# Shaping a minibinder for a RelE/ParE family toxin

The starting design is an 81-residue minibinder that lays a sheet and a helix against its target, a type II toxin-antitoxin system RelE/ParE family toxin from Sphingosinicellaceae.

Starting design: MSKEKERYGVVLINNKNDGIYILVILNLSKGKAKMIDVKSEKEAIEVIKEEEGIDLKSLEELNFPQMTYEEALELLKEVMQ

Target sequence: MPRLRLTAATRRDLDAIYDHGFVTFGQATADRYAAMLVATAQSLLAFPLMGPEVPGRNPPLRRFSAESHVIYYRPDADGILVTRVLHARMATRGRV

Predicted complex (target, then binder):
Amino acid sequence: MPRLRLTAATRRDLDAIYDHGFVTFGQATADRYAAMLVATAQSLLAFPLMGPEVPGRNPPLRRFSAESHVIYYRPDADGILVTRVLHARMATRGRV
Amino acid sequence: MSKEKERYGVVLINNKNDGIYILVILNLSKGKAKMIDVKSEKEAIEVIKEEEGIDLKSLEELNFPQMTYEEALELLKEVMQ
């Protein structure tokens, strides 16, 4: 069955996002935002090719924006591998 | 499903503990998702009309994977290990 998998870097990205949300807005808001991110990433299993490709990457890397963050992922035979989740401001400056 | 509607997906995250849903609207053509709080599936349909201009009688007219809030948080815990 296709699976959602995260790199170690993605797990660190999500920890930082959650911690910032918790400190700034409280636990309920941080939980809701994290649930949104993971649900969005899980949905990509049904539509793995819908995110635009990031130019110049081998193997191909795709992106999908979710609120203030961009989910970077690679579709593969096992589902998708999320490689980073970065703030849109950082993604716009090409830091992937 | 119409061509306009094929460009959209939705996830409705149902948090039974507080009675608030998280509607995630995925614009597949732009590769973008946004999050909106709603109180029901009926309100989700109204919000999709307001936000994207799409008239729906049912969320099943879109690509509609469902997930409970508890399922989303459990999935997060699993993938974070």
């Amino acid at each position: 069955m296709p699976r959602l998998r995260l790199t170690a870097a993605t797990r660190r990205d999500l920890d930082a996002i959650y911690d910032h949300g918790f400190v700034t807005f409280g636990q309920a808001t941080a939980d809701r935002y994290a649930a949104m991110l993971v649900a969005t990433a899980q949905s990509l299993l049904a539509f793995p090719l819908m995110g635009p490709e990031v130019p110049g990457r081998n193997p191909p890397l795709r992106r999908f924006s979710a609120e203030s963050h961009v989910i970077y992922y690679r579709p593969d035979a096992d589902g998708i591998l999320v490689t980073r989740v970065l703030h849109a401001r950082m993604a716009t400056r090409g830091r992937v | 499903m119409s061509k306009e509607k094929e460009r959209y997906g939705v996830v409705l995250i149902n948090n039974k503990n507080d009675g608030i849903y998280i509607l995630v609207i995925l614009n597949l053509s732009k590769g973008k998702a946004k999050m909106i709080d709603v109180k029901s599936e009926k309100e989700a349909i109204e919000v999709i009309k307001e936000e994207e201009g799409i008239d729906l009688k049912s969320l099943e007219e879109l690509n509609f994977p469902q997930m409970t809030y508890e399922e989303a948080l459990e999935l997060l815990k699993e993938v974070m290990q």

The binder's third strand pairs with the target through backbone hydrogen bonds, running from Gly31, Ala33 and Met35 to target Ser65 and Glu67. Nearby, binder Leu26 and Leu28 cover target Phe64 and Met50. The binder's second helix follows the target helix bearing Ala35 and Val38, then ends beside target Leu4, Leu6 and Arg11.

All structures and binding outcomes here are computed predictions, and none is measured. Each step mutates the template, meaning the best design so far. Target residues are always identified as such; all others are the binder's.

## 1. Position 61

What happens when Glu61, in a loop, changes to Thr? Predicted affinity is higher, and this becomes the template. Glutamate has no stable partner, whereas threonine rests against target Phe47, as Glu60 now does in place of Asn63. A small, uncharged residue may suit that ring in this setting, although contacts shift elsewhere too.

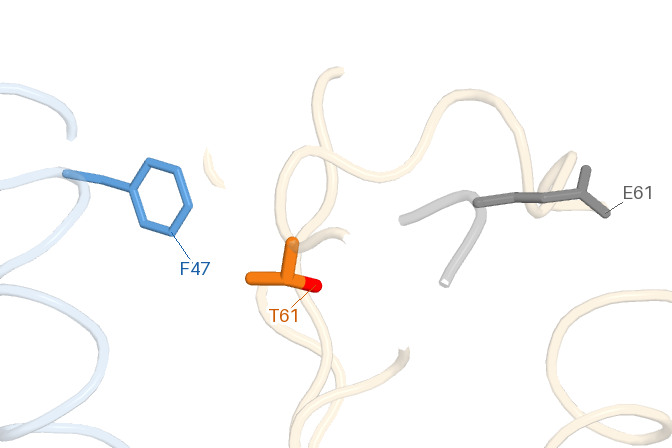
Glu61 to Thr beside target Phe47, with the old binder overlaid on the new pose, the old side chain gray, the new one orange and the target blue. Here and below, any dashes link polar atoms that lie close in one sampled model; the text counts only contacts that most of the models share.

## 2. Position 31

How does the third strand take Gly31 to Asn? The design is predicted to bind worse, so glycine stays. Asparagine keeps the backbone bond to target Ser65 and adds contact with target Pro52 and Phe64. A side chain here may crowd the strand pairing or strain a backbone shape that glycine adopts easily.

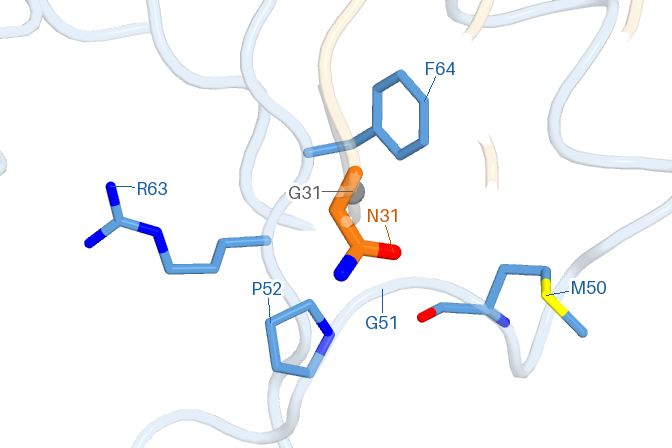
Gly31 to Asn near target Met50, Pro52 and Phe64.

## 3. Positions 35 and 80

What about Met35 to Ser in the third strand, with Met80 to Arg in the second helix? Predicted affinity is lower, and neither is kept. Serine hydrogen-bonds to target Glu67 but gives up target Met36. Arginine trades contacts with target Leu6, Arg11 and Leu14 for a salt bridge to target Asp15. Lost packing at either site could be responsible.

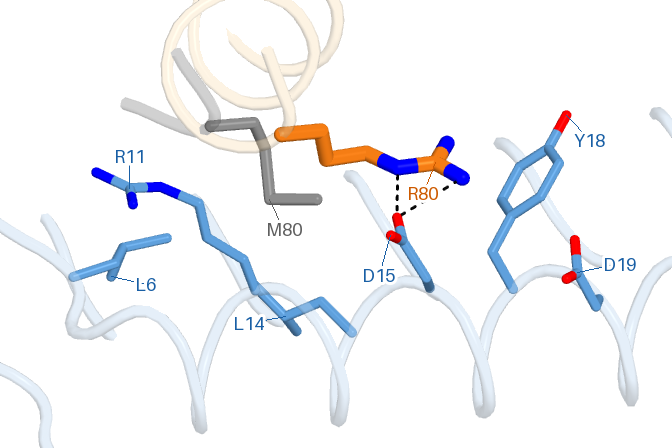
Met80 to Arg among target Leu6, Arg11, Leu14 and Asp15.

## 4. Positions 34 and 35

How do the neighboring mutations Lys34 to Arg and Met35 to Ile fare? The design is predicted to bind far worse and is dropped. In the template, Lys34 only grazes target Glu67, while Met35 lies against target Met36 and Glu67. The mutant cannot be placed reliably on the target, so there are no new contacts to explain the loss.

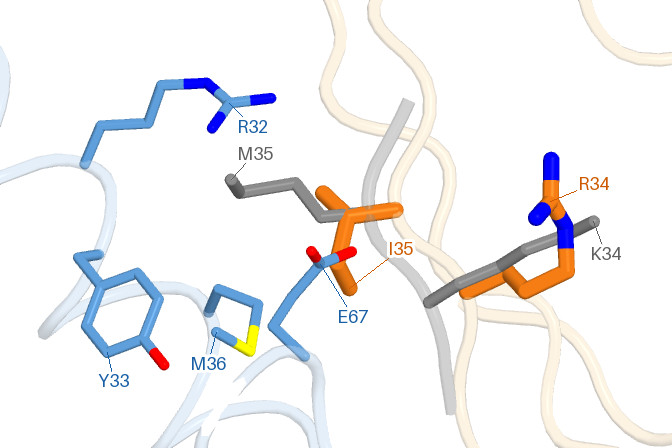
Lys34 to Arg and Met35 to Ile near target Tyr33, Met36 and Glu67.

## 5. Position 26

What does shortening Leu26 to Val do in the second strand? Predicted affinity is far lower, and the template stands. Leucine reaches target Ser43 and Phe64, while the valine design has no trustworthy bound structure. Both residues are hydrophobic, which suggests that leucine's length and shape matter here.

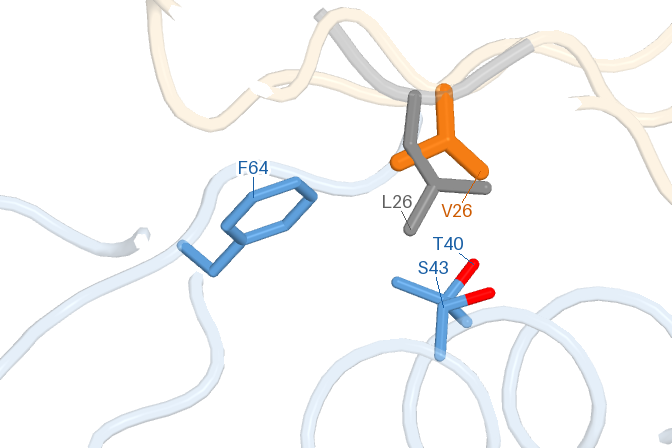
Leu26 to Val facing target Thr40, Ser43 and Phe64.

## 6. Positions 9, 69 and 80

What follows from combining Gly9 to Ala, Tyr69 to Leu and Met80 to Lys? The design is predicted to bind better, and all three enter the template. Alanine gives the first strand a methyl group against target Phe47. In the second helix, Leu69 meets target Asp31 where tyrosine meets target Arg32. Lys80 leaves target Leu6 and Leu14, stays beside target Arg11 and forms a salt bridge with target Asp15. No single mutation can be credited.

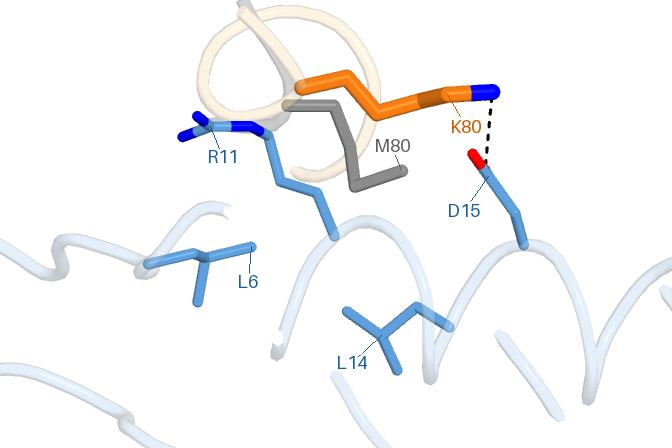
Met80 to Lys beside target Arg11, Leu14 and Asp15.

## 7. Positions 32, 37 and 61

How do Lys32 to Arg, Asp37 to Glu and Thr61 to Gln act together? Predicted affinity is about the same, so none is adopted. Arginine touches target Ser65 as lysine does, and the longer Glu37 turns a glancing contact with target Arg32 into a salt bridge. However, Gln61 loses a faint contact with target Phe47, and Lys80 leaves target Arg11 and Asp15. The changes may cancel.

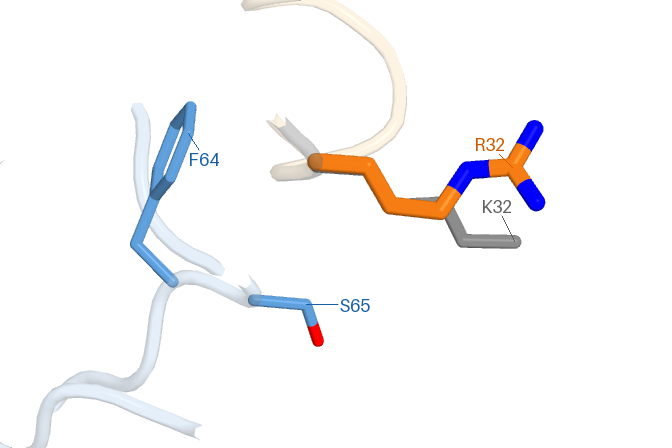
Lys32 to Arg next to target Phe64 and Ser65.

## 8. Position 17

What comes of the loop mutation Asn17 to Ser? The design is predicted to bind about as well, and asparagine remains. Neither residue holds a lasting contact with the target. Elsewhere, Leu73 picks up target Ala34 and Lys80 loses its salt bridge, with no evident net effect.

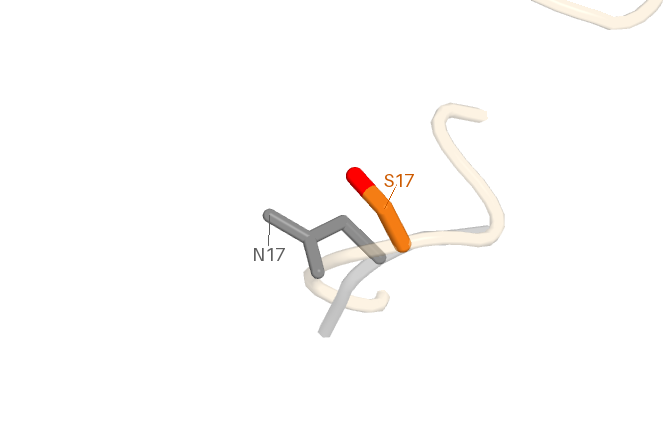
Asn17 to Ser, with no target residue close enough to draw.

## 9. Position 31

How does the hydrophobic mutation Gly31 to Val turn out? Predicted affinity is lower, and glycine stays again. Like asparagine, valine preserves the bond to target Ser65 and touches target Pro52 and Phe64, while the second helix sheds some contacts. A polar and a nonpolar replacement both lose ground, suggesting that this position prefers no side chain.

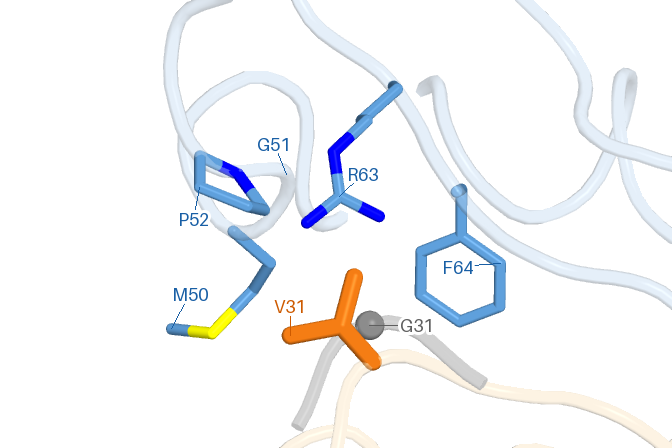
Gly31 to Val near target Met50, Pro52 and Phe64.

## 10. Positions 22 and 62

What is the effect of Ile22 to Leu in the second strand, with Leu62 to Pro in a loop? Predicted affinity is higher, and both are carried forward. Residue 22 lies against target Arg32 either way, and residue 62 has no steady partner before or after. The contacts do not explain the gain, though proline might stiffen the loop.

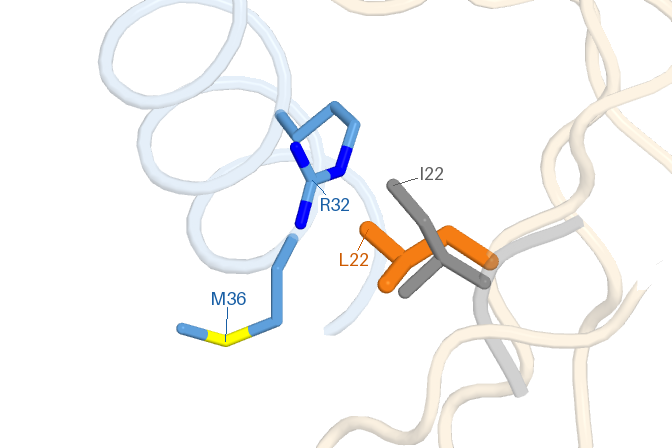
Ile22 to Leu beside target Arg32 and Met36.

## 11. Positions 73 and 79

How does the second helix respond to Leu73 to Lys and Val79 to Tyr? Predicted affinity hardly moves, so the template stands. Lysine makes a salt bridge with target Asp31 but lacks leucine's contacts with target Ala34 and Ala35. Tyrosine exchanges target Arg11 for target Leu4, Leu6 and Val38, and hydrogen-bonds to target Gln42. The new interactions may only offset the lost packing.

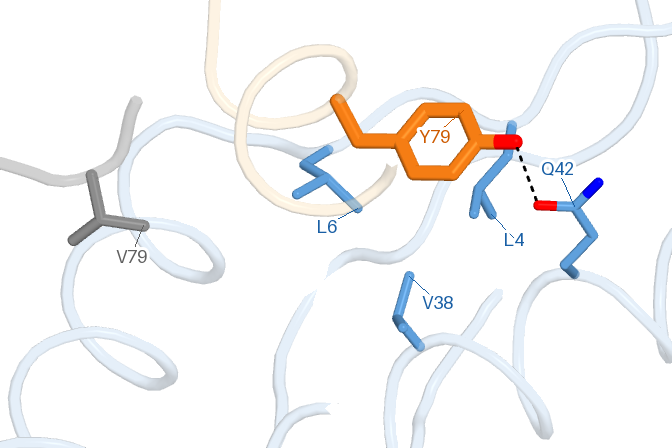
Val79 to Tyr among target Leu4, Leu6, Val38 and Gln42, with the old binder overlaid on the new pose.

## 12. Position 9

What happens on lengthening Ala9 to Gln? The design is predicted to bind worse, and alanine is retained. Glutamine still touches target Phe47, but Thr61 no longer does. The larger, polar side chain may disturb the way the loop settles around that ring.

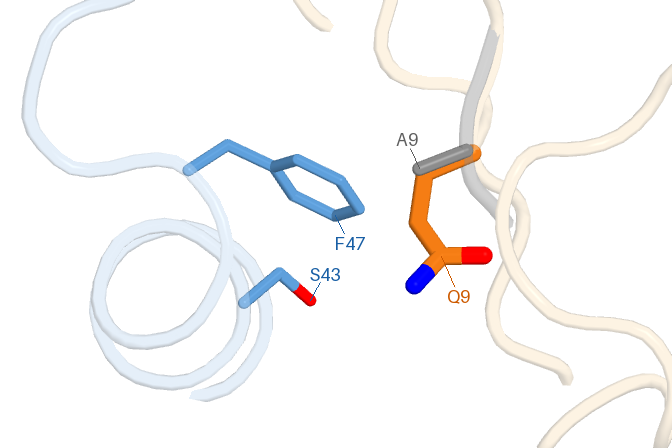
Ala9 to Gln near target Ser43 and Phe47.

## 13. Positions 61 and 79

What if the reversal Thr61 to Glu comes with Val79 to Ile? Predicted affinity is about level, and neither is kept. Glutamate only skims target Ala46 and Phe47, while isoleucine shifts from valine's partner, target Arg11, to target Leu4 and Leu6. Given step 1, a cost in the loop may be balancing a benefit in the helix.

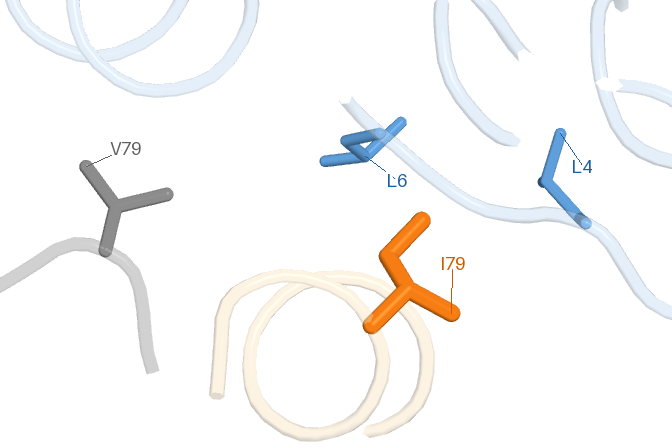
Val79 to Ile beside target Leu4 and Leu6, with the old binder overlaid on the new pose.

## 14. Positions 22 and 35

Where do Leu22 to Ile and Met35 to Ser lead? The design is predicted to bind about equally well, leaving the template unchanged. Residue 22 stays against target Arg32. Serine loses target Tyr33 and Met36, but keeps the backbone bond to target Glu67 and adds another hydrogen bond to it, which may compensate. This hints that Arg80 is the liability in step 3, although the templates differ.

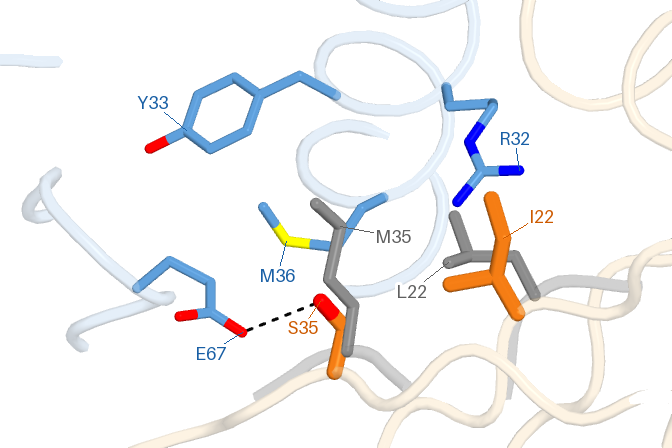
Leu22 to Ile and Met35 to Ser near target Arg32, Tyr33, Met36 and Glu67.

## 15. Positions 24 and 32

How does the sheet take Val24 to Gln with Lys32 to Phe? Predicted affinity is lower, and both are dropped. Glutamine replaces valine's nonpolar contact with target Met36 by hydrogen bonds to that residue's backbone and to target Thr40. Phenylalanine leans on target Ser65, which lysine only brushes. Ala9, Ile13 and Ala33 lose contacts, so the added bulk may unsettle the sheet's fit.

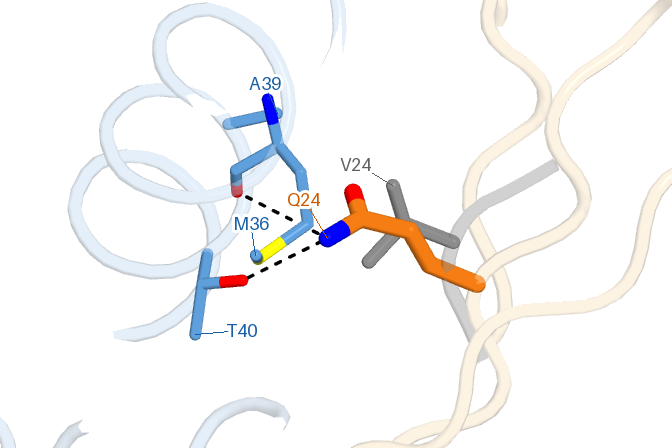
Val24 to Gln facing target Met36, Ala39 and Thr40.

## 16. Positions 9 and 35

What results from Ala9 to Ile together with Met35 to Tyr? The design is predicted to bind far worse and is set aside. Both positions keep their partners, yet Arg7 leaves target Met50 and Thr61 leaves target Phe47. The latter loss echoes step 12 and suggests crowding at position 9, though tyrosine's rigid ring could also contribute.

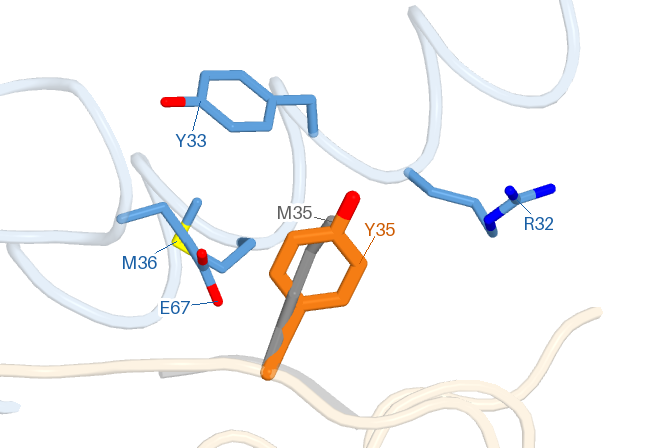
Met35 to Tyr among target Tyr33, Met36 and Glu67.

## 17. Position 32

What does Lys32 to Val do on its own? Predicted affinity is essentially unchanged, and lysine stays. Both residues make only slight contact with target Phe64 and Ser65. Although it sits in the pairing strand, this side chain seems to contribute little.

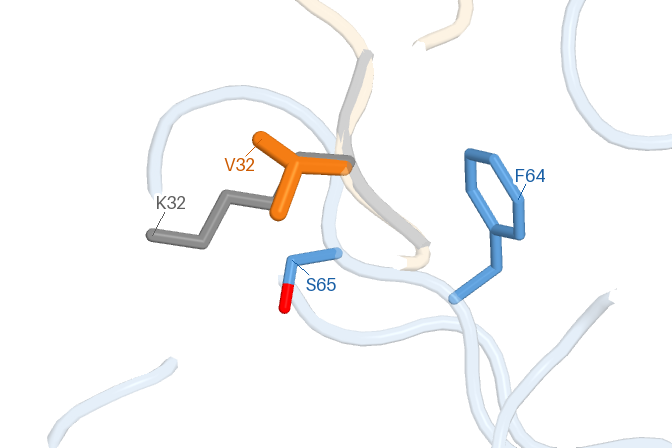
Lys32 to Val next to target Phe64 and Ser65.

## 18. Position 67

How does Met67 to Glu fare in the fourth strand? It is predicted to bind worse, so methionine remains. Methionine rests on target Ala39 and Gln42, which glutamate scarcely reaches. A charged group probably prefers water to covering alanine's methyl group.

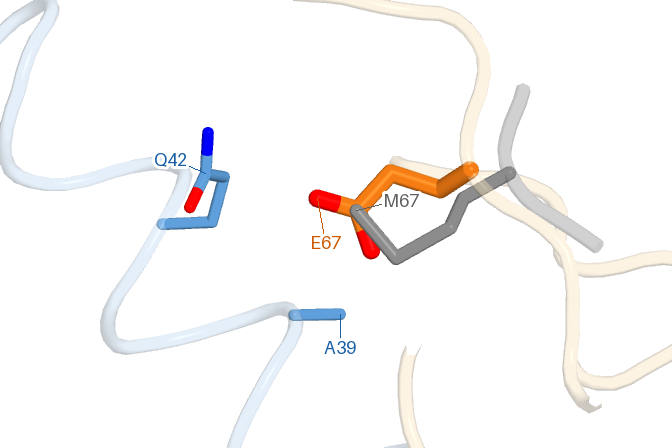
Met67 to Glu beside target Ala39 and Gln42.

## 19. Positions 64 and 79

What comes of Phe64 to Lys in a binder loop, with Val79 to Leu? Predicted affinity is higher, and both join the template. Binder residue 64 has no stable target contact in either form. Leucine exchanges target Arg11 for target Leu4 and Leu6, a plausible hydrophobic match. The loop's contacts also shift, with Pro62 meeting target Ser43 and Thr61 leaving target Phe47, so either mutation may contribute.

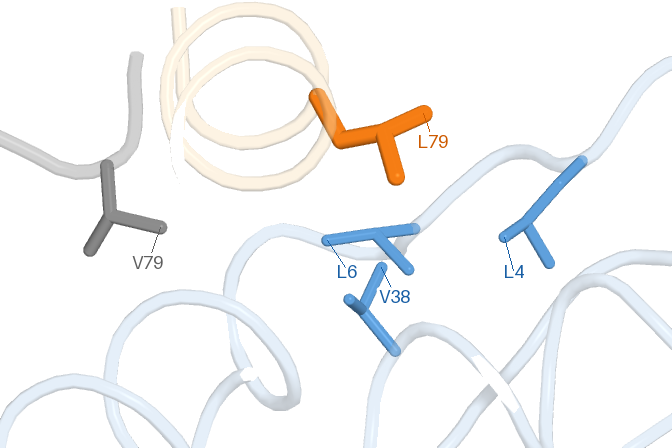
Val79 to Leu near target Leu4, Leu6 and Val38, with the old binder overlaid on the new pose.

## The resulting design

The template from step 19 is the best overall. It has a confidently modelled interface and is predicted to bind far better than the start. It carries Gly9 to Ala, Ile22 to Leu, Glu61 to Thr, Leu62 to Pro, Phe64 to Lys, Tyr69 to Leu, Val79 to Leu and Met80 to Lys.

Final sequence: MSKEKERYAVVLINNKNDGIYLLVILNLSKGKAKMIDVKSEKEAIEVIKEEEGIDLKSLETPNKPQMTLEEALELLKELKQ

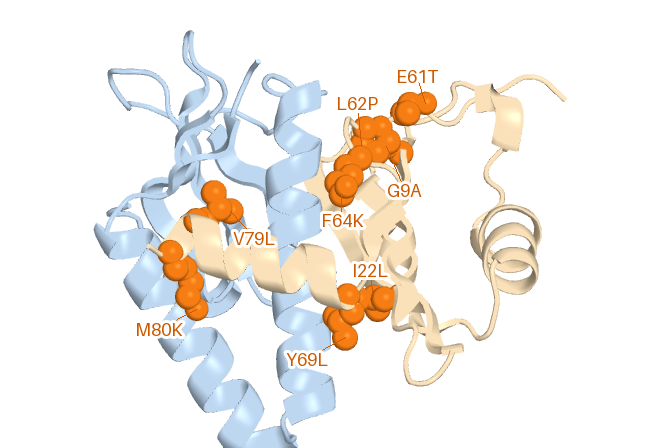
The whole final complex, with the target pale blue, the binder pale orange and side chains that differ from the start as orange spheres.

## What this target wants

The predictions favor a strand paired with target Ser65 and Glu67, with glycine at position 31 and nonpolar side chains across the adjoining sheet. Single mutations support Leu26 against target Phe64 and Met67 against target Ala39. Around target Phe47, small residues are favored: alanine at 9 and, less firmly, threonine at 61. Leu22, Val24 and Met35 cover target Met36, though serine at 35 is tolerated in one combination.

In the second helix, the favored arrangement puts Leu75 and Leu76 on target Val38, Leu79 on target Leu4 and Leu6, and Lys80 beside target Asp15. The evidence for positions 79 and 80 comes only from combined mutations.

The predictions argue against adding a side chain at 31, shortening Leu26, placing a negative charge at 67 or enlarging Ala9. Glutamine at 24 and isoleucine or tyrosine at 35 are also suspect, though never tested alone. Extra salt bridges and hydrogen bonds do not reliably raise predicted affinity, especially when they come at the cost of nonpolar packing.